# Designing a nanobody against a bacterial Ap4A hydrolase

## The starting design and how it sits

The target is the asymmetrical bis(5'-nucleosyl)-tetraphosphatase from Phycisphaeraceae, an enzyme that cleaves dinucleoside tetraphosphates such as Ap4A. The binder is a nanobody, numbered straight along its chain.

Target sequence: MDRDHSCGVIPVFIEPGEPRRYLLVQHNAGHWGFPKGHPERGESSLETAIRELHEETGLTSDRIISDHPFSERYVFRKGSGRVVDKSVTYFIGFMDTLDVAYQDDELQDAQWGDLEATLGRMSFEEGRKLLMEVHAFLDRDASR

Starting nanobody sequence: EVQLVESGGGLVQAGGSLRLSCVASGITEDLETMAWYRQPPGNERDWVATIDGPRTAYADSVKGRFTVSRDNAKNTLYLQMNSLEPEDTATYYCWDDDRDIWGQGTLVTVSS

Folding the sequences together gives this model.
Amino acid sequence: MDRDHSCGVIPVFIEPGEPRRYLLVQHNAGHWGFPKGHPERGESSLETAIRELHEETGLTSDRIISDHPFSERYVFRKGSGRVVDKSVTYFIGFMDTLDVAYQDDELQDAQWGDLEATLGRMSFEEGRKLLMEVHAFLDRDASR
Amino acid sequence: EVQLVESGGGLVQAGGSLRLSCVASGITEDLETMAWYRQPPGNERDWVATIDGPRTAYADSVKGRFTVSRDNAKNTLYLQMNSLEPEDTATYYCWDDDRDIWGQGTLVTVSS
């Protein structure tokens, strides 16, 4: 069994009196999801997620929820017969700005949206399920 | 050396169907993430569909009409195009994300 692990940040923007907004990126393969990538040697999952957020979107945050990661995972069989266990670990990150400076060689586009718009734009069901878990988590803390 | 070769393009009337194929050769590792793009005459390439492991995704303009699939035993990516419209006229390209390589394209012309 082969393992394929990536890490990312779920970028969230909160403004008083407005719905939460989430950032999606369009990867060069065309699909929409949260910014993510593979660890470099010696990186933790959190370090990877923070680096990939900055490389892909120009965003940084000092308000990342590091003690409650979220994950999406699926398993599939390649044509060679090898089984791949693919997973992504995500951390919620609160952004101070909506300004995205994405790299053309990394991404095709980036768009902020409220929950409904973000669910509609996401390309894969695993990501939509993950976003619903994030939404529920943030709603439990909505008095914050 | 990995090469991608598209085929199956041609002239079809609006409302018709075509199935495109993309055969990958020289593969030493399995294909994982692949995509179809298209370039309408005089325009830039636009994303059409992606297959990523078992998962598929589509541009809004083709959802419900196009289906991407893969035959791993043949190292072949397919695009089934139904309910074709004149706006689907383009050169269709296969793309392998892992190796950042393109096929040479296959022309689809949809007449009214």

All structures here are computed, and so are the binding effects, which come from scoring interfaces that a model generated; nothing has been measured.

In the starting model, CDR2 does much of the work. Binder R55 forms salt bridges with target E72 and E126 and lies along target Y74 and F124. Binder D52 pairs with target K86, and binder P54 rests on target Y74 and F76. In CDR3, binder W95 covers target N28 and A29. In CDR1, binder D30 sits against target K78 and hydrogen-bonds to S80. Framework residues Y37 and W47 use their side chains to hydrogen-bond to the target's backbone at N28 and A29.

## CDR1 beside target A29

Problem: What does a nonpolar side chain do at binder position 33? The first mutant is E29D+T33L. E29 has no steady contact with the target, and T33 only grazes target A29.

Solution: Predicted affinity is higher, and this mutant becomes the incumbent. L33 now rests against target A29 and H31, while D29 still touches nothing steadily. Y37 loses its hydrogen bond to target Q108. Leucine probably helps by offering more nonpolar surface than threonine.

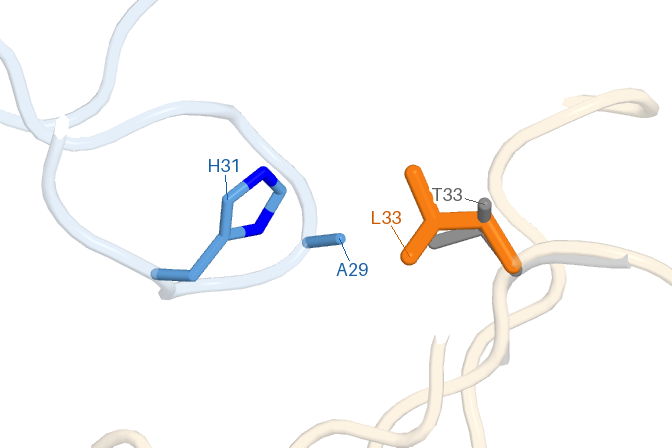
T33L beside target A29 and H31, with the old side chain in gray, the new one in orange and the target in blue. The close-ups each come from a single predicted structure, whose polar contacts are dashed; the description keeps to bonds found in a majority of the models.

## CDR2 facing target K86, Y74 and E72

Problem: Can CDR2 trade its acid for bulk? The mutant is D52F+G53I+P54G. D52 hydrogen-bonds to target Y74 and pairs with K86, G53 brushes F76, and P54 covers Y74 and F76.

Solution: Predicted affinity falls sharply, so the incumbent stays. The model gives no reliable placement for the new residues, so contacts cannot explain the drop. One likely factor is that phenylalanine has no charge to offer K86.

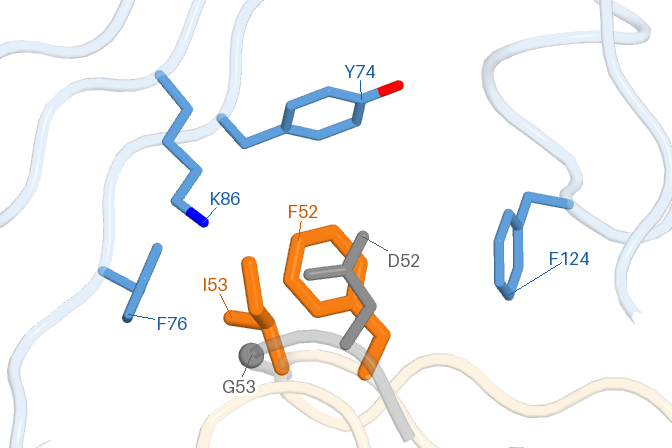
D52F and G53I near target Y74, F76, K86 and F124.

Problem: Is an aromatic ring enough at position 55? The mutant is D30M+R55F. D30 touches target K78 and hydrogen-bonds to S80. R55 bridges E72 and E126, hydrogen-bonds to Y74 and lies on Y74 and F124.

Solution: The modelled interface deteriorates badly, and the incumbent is kept. F55 still covers target Y74 and F124 and also touches E126, but both salt bridges are gone. M30 finds no steady contact, though neighbouring D29 picks up K78 and S80. The lost positive charge at 55 is a plausible cause, but D30M changes too.

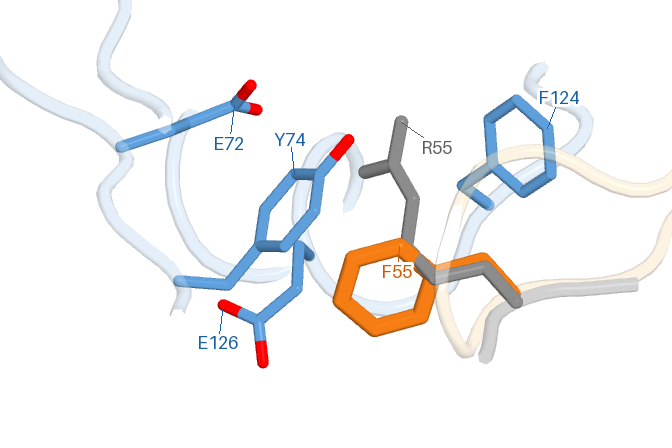
R55F among target E72, Y74, F124 and E126.

Problem: Could the arginine sit at position 50 instead? The mutant is T50R+R55S. The T50 side chain hydrogen-bonds to the backbone of target A29, and R55 holds the same acidic and aromatic contacts as before.

Solution: This is a far poorer predicted binder than the incumbent, which carries on. The pose is too uncertain to read contacts from. Serine is short and uncharged, so it probably cannot replace R55 beside target E72 and E126.

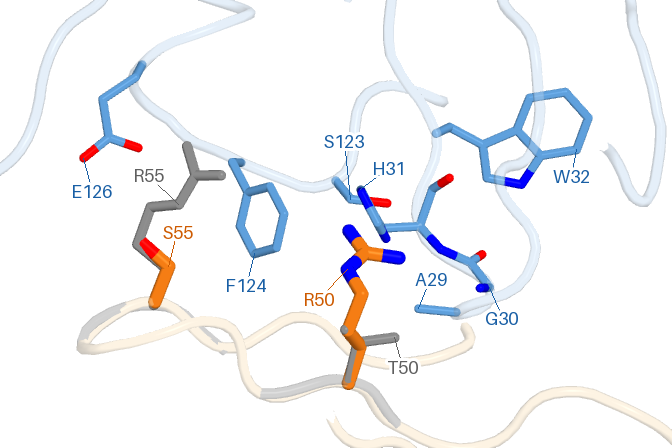
T50R and R55S laid onto the earlier design's pose, near target A29, H31, F124 and E126.

Problem: What if position 55 has no side chain at all? The mutant is A35T+R55G. A35 lies against target A29, and R55 keeps its salt bridges to E72 and E126.

Solution: Predicted affinity is much lower, and the incumbent remains. Again the model settles on no dependable arrangement, so the share of each change is unknown. Glycine certainly cannot supply the charge that R55 brings to the target's acids.

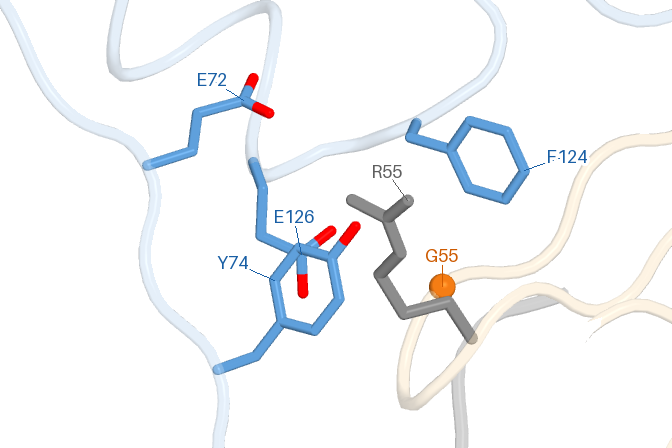
R55G near target E72, Y74, F124 and E126.

Problem: Does the site tolerate less charge in both CDR1 and CDR2? The mutant is E32Q+T50A+R55S. E32 pairs with target K78, although it also sits near the like-charged D4. T50 hydrogen-bonds to the A29 backbone, and R55 bridges E72 and E126.

Solution: Predicted affinity decreases by a large margin, leaving the incumbent in place. No trustworthy pose emerges. The mutant gives up two charged side chains that had partners on the target, which may be costly, but the three changes cannot be separated.

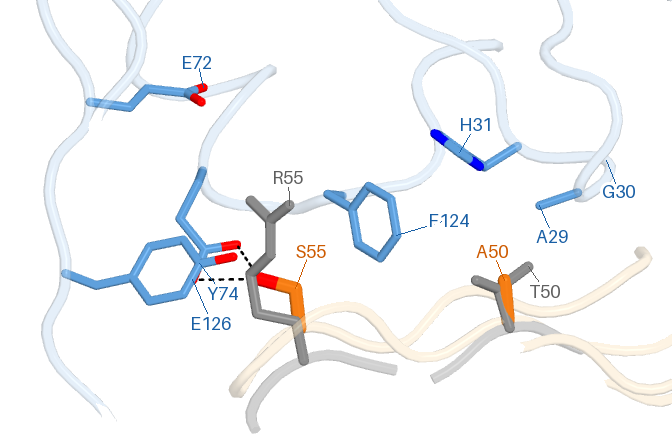
T50A and R55S near target A29, H31, E72, Y74 and E126.

## Three loops across the site

Problem: Can tyrosines in CDR1 and CDR2 make up for a bare CDR3 position? The mutant is D30Y+R55Y+W95G. D30 contacts target K78 and S80, R55 bridges E72 and E126, and W95 covers N28 and A29.

Solution: The modelled interface is far worse, and the incumbent holds. Y55 touches target Y74, F124 and E126 and hydrogen-bonds to E126, but Y30 only skims K78 and G95 reaches nothing. Y37 gains contacts with target A29 and Q108, and D29 with R82. Glycine's missing side chain probably leaves N28 and A29 poorly covered.

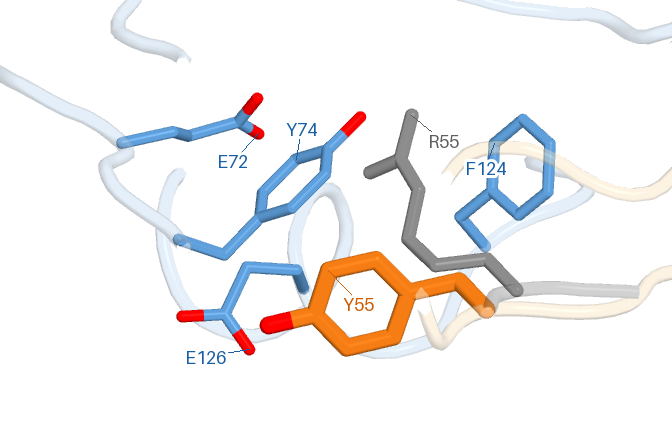
R55Y near target E72, Y74, F124 and E126.

Problem: Would a positive charge suit position 33? The mutant is L33R+A57V. L33 rests on target A29 and H31, and A57 on S123 and F124.

Solution: Predicted affinity drops a long way, so the incumbent is unchanged. R33 still touches target A29 but comes close to K86, another positive charge, and this repulsion may contribute. V57 keeps its contacts and adds H31. Elsewhere, Y37 regains its bond to target Q108, A35 leaves A29, and R55 loses its salt bridge to E72.

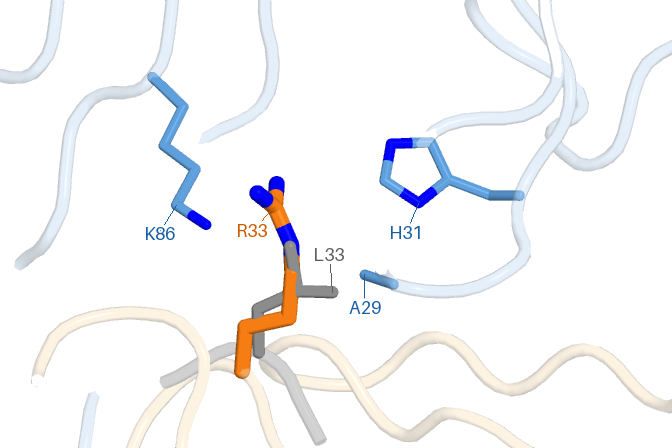
L33R near target A29, H31 and K86.

Problem: Can position 53 do more, and can position 95 do with a smaller ring? The mutant is G53L+W95F. G53 just brushes target F76, while W95 covers N28 and A29.

Solution: Predicted affinity increases, and this mutant is the new incumbent. L53 lies against target F76, and its backbone hydrogen-bonds to K86. F95 keeps both of the tryptophan's contacts. Y37 gains A29 and Q108, whereas R55 swaps its salt bridge to E126 for simple contact and D52 loses its bond to Y74. Leucine's added nonpolar surface beside F76 is a likely contributor.

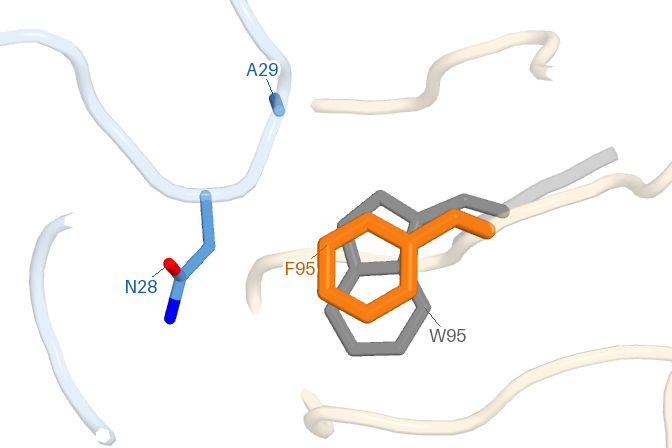
W95F beside target N28 and A29.

## The tip of CDR2 and its neighbours

Problem: Do larger rings suit positions 30 and 54? The mutant is D30Y+P54F. D30 touches target K78 and G79 and hydrogen-bonds to the backbone of G79 and S80. P54 covers Y74 and F76.

Solution: It is a much poorer predicted binder, and the incumbent stands. Y30 does reach target F76, K78 and V84, but F54 only skims Y74, V75 and F76. E32 shifts its salt bridge from K78 to K86, R55 regains one to E126, and L53 touches K86 but loses its backbone bond there. Phenylalanine lacks proline's rigidity, which may matter in this loop.

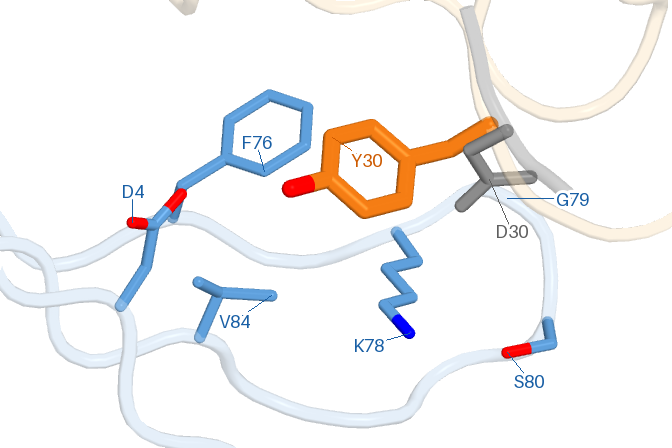
D30Y near target F76, K78, G79 and V84.

Problem: What if the rings sit side by side at 54 and 55? The mutant is P54F+R55Y. P54 covers target Y74 and F76. R55 pairs with E72, hydrogen-bonds to Y74 and touches F124 and E126.

Solution: Predicted affinity falls steeply, and the incumbent is retained. The model does not place either new residue with confidence, so the contacts explain nothing here. Tyrosine's lack of a positive charge to pair with target E72 is one reasonable suspect.

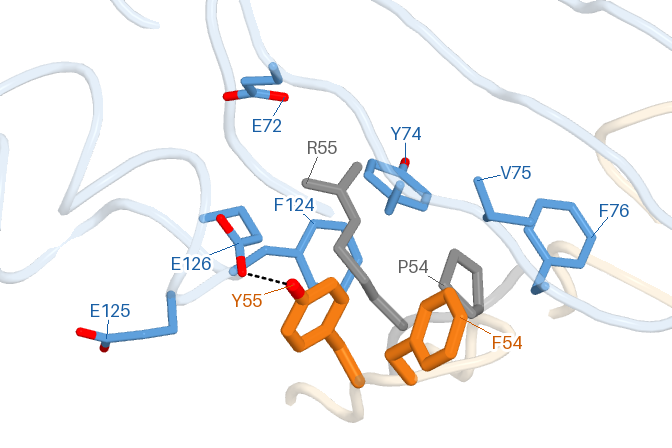
P54F and R55Y near target E72, Y74, F76, F124 and E126.

Problem: Is a flexible nonpolar chain as good at 53, and does position 97 need its acid? The mutant is L53M+D97L. L53 rests on target F76 and hydrogen-bonds to K86 through its backbone. The D97 side chain hydrogen-bonds to the A29 backbone.

Solution: Predicted affinity is lower, though not drastically, and the incumbent stays. M53 keeps both of leucine's contacts. L97 touches target N28 and A29 but cannot hydrogen-bond through its side chain, which may account for part of the loss. L33 also leaves H31, and F95 leaves N28.

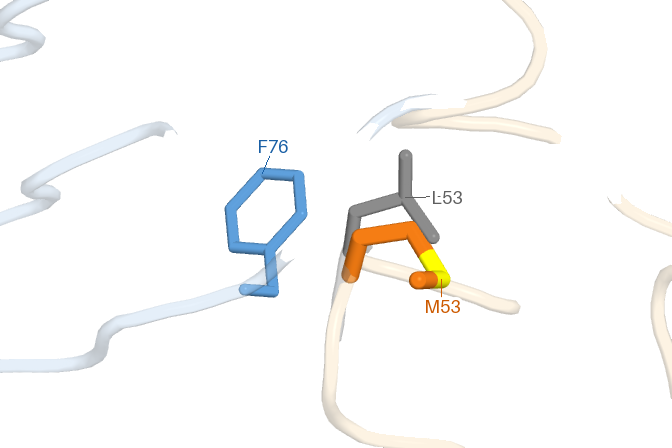
L53M beside target F76.

Problem: Can the CDR2 tip be rebuilt with large nonpolar residues? The mutant is P54I+R55W+T56W. P54 covers target Y74 and F76, R55 pairs with E72, and T56 grazes F124.

Solution: The modelled interface deteriorates severely, so the incumbent goes forward. Its pose is not reliable enough to show what the new residues touch. As tryptophan is uncharged, the salt bridge to target E72 cannot form from position 55, which probably hurts.

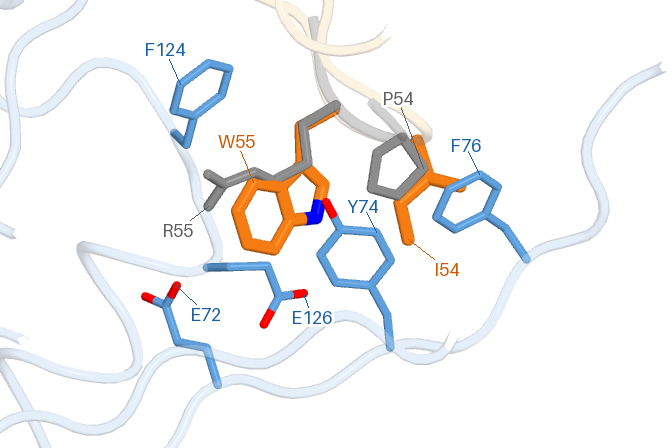
P54I and R55W near target E72, Y74, F76, F124 and E126.

## Position 52 and its surroundings

Problem: Does a longer acid fit at 52 if the residues nearby shrink? The mutant is D52E+A57G+Y58G. D52 pairs with target K86 and touches F124, A57 rests on S123 and F124, and Y58 has no steady contact.

Solution: Predicted affinity rises, and this mutant takes over as the incumbent. E52 pairs with target K36 as well as K86 and still touches F124. G57 and G58 make only light contacts, and W47 gains H31. Two like-charge pairs appear, binder R55 near K36 and binder K63 near R128. Glutamate's extra length is a likely reason for the second salt bridge.

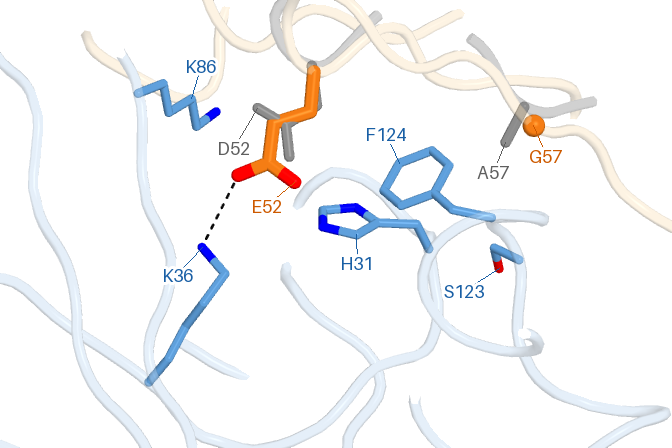
D52E and A57G near target K36, K86, S123 and F124.

Problem: Can tyrosine stand in for the acid at 52? The mutant is E52Y+P54L. E52 pairs with target K36 and K86, and P54 covers Y74 and F76.

Solution: This is a far poorer predicted binder, and the incumbent keeps its place. Y52 still touches target K86 and F124 but pairs with neither lysine, a loss that plausibly matters. L54 keeps F76 and drops Y74. E32 now pairs with K86, while L53 touches K86 without its backbone bond. Both like-charge pairs disappear, yet the prediction does not recover.

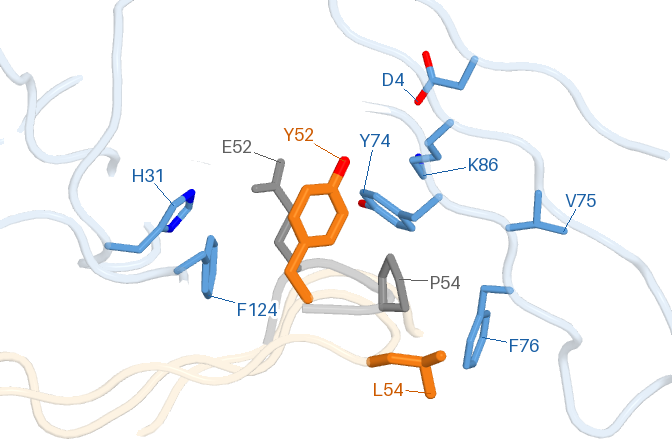
E52Y and P54L near target Y74, F76, K86 and F124.

## CDR1 again, with CDR2 alongside

Problem: Is a larger nonpolar residue welcome at 33? The mutant is D30M+L33F. D30 has no steady contact in this incumbent, and L33 rests on target A29 and H31.

Solution: Predicted affinity is far lower, and the incumbent is not displaced. F33 loses both of its target neighbours and M30 gains none, though D29 touches K78. Phenylalanine is nonpolar too, so size or shape is the likelier problem at 33.

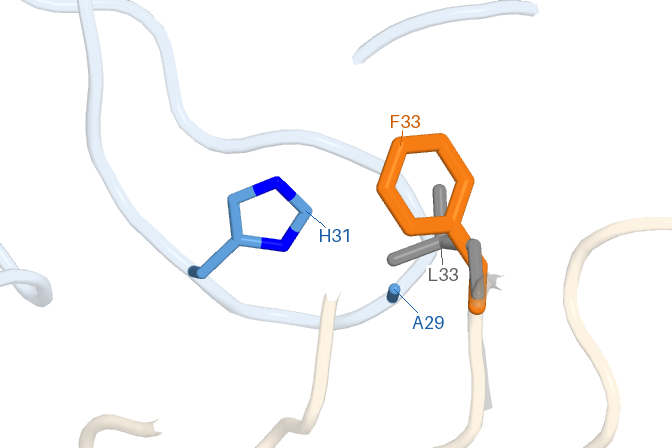
L33F near target A29 and H31.

Problem: What about a smaller residue at 33 and a large ring at 54? The mutant is L33V+P54W. L33 rests on target A29 and H31, and P54 covers Y74 and F76.

Solution: Predicted affinity falls heavily, and the incumbent survives. W54 keeps both of proline's contacts, but V33 only grazes target A29 and H31, perhaps because valine is shorter. R55 regains its salt bridge to E126 and L53 reaches Y74, while E52 loses K36 and L53 its backbone bond to K86.

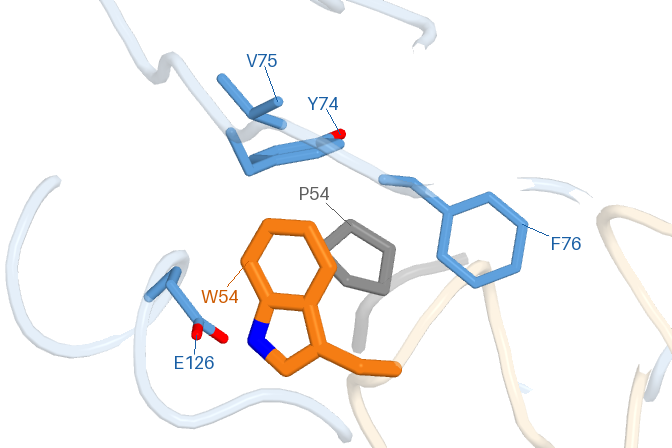
P54W near target Y74, V75, F76 and E126.

## The final design

The best design overall is the incumbent that carries E29D+T33L, G53L+W95F and D52E+A57G+Y58G. It is a far better predicted binder than the starting nanobody, and its modelled pose is confident.

Final nanobody sequence: EVQLVESGGGLVQAGGSLRLSCVASGITDDLELMAWYRQPPGNERDWVATIELPRTGGADSVKGRFTVSRDNAKNTLYLQMNSLEPEDTATYYCFDDDRDIWGQGTLVTVSS

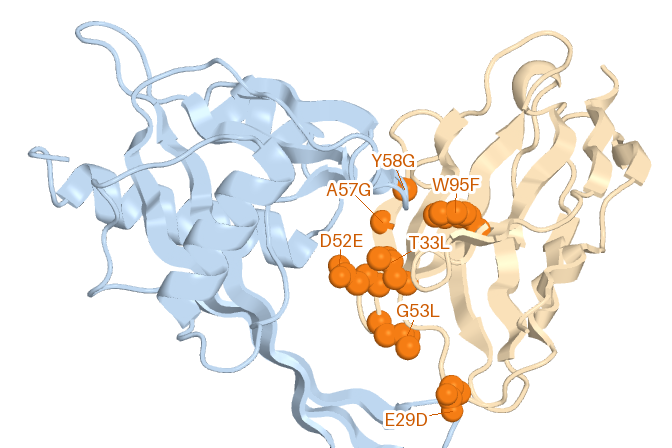
The whole final complex, with the target in pale blue, the binder in pale orange and the side chains that differ from the start as orange spheres.

## What this target wants from a binder

The predictions favor a positive charge at binder position 55, facing target E72 and E126. Every mutant that replaces R55 is predicted to be far worse, whether the newcomer is aromatic, small or absent, though other changes always come with it.

Position 52 favors an acid for target K86, and glutamate can reach K36 too. Both aromatic replacements come with large predicted losses. Position 54 favors proline against Y74 and F76. Glycine, leucine, isoleucine and aromatic residues all fare badly there, again in company, and W54 does so even with its contacts intact.

Position 33 favors leucine beside target A29 and H31. Valine, phenylalanine and arginine all appear in far poorer mutants. Leucine also looks useful at 53, against F76; methionine keeps the same contacts, but its only test is tied to D97L.

In CDR3, an aromatic residue at 95 suits target N28 and A29, and an acid at 97 can hydrogen-bond to the A29 backbone. Small residues at 57 and 58 are compatible with the best prediction.

What to avoid is a new positive charge near target K86, the loss of the charges at 52 and 55, and the assumption that more bulk means a better fit. Since the changes were always made in groups, single changes at these positions would be the clearest next test.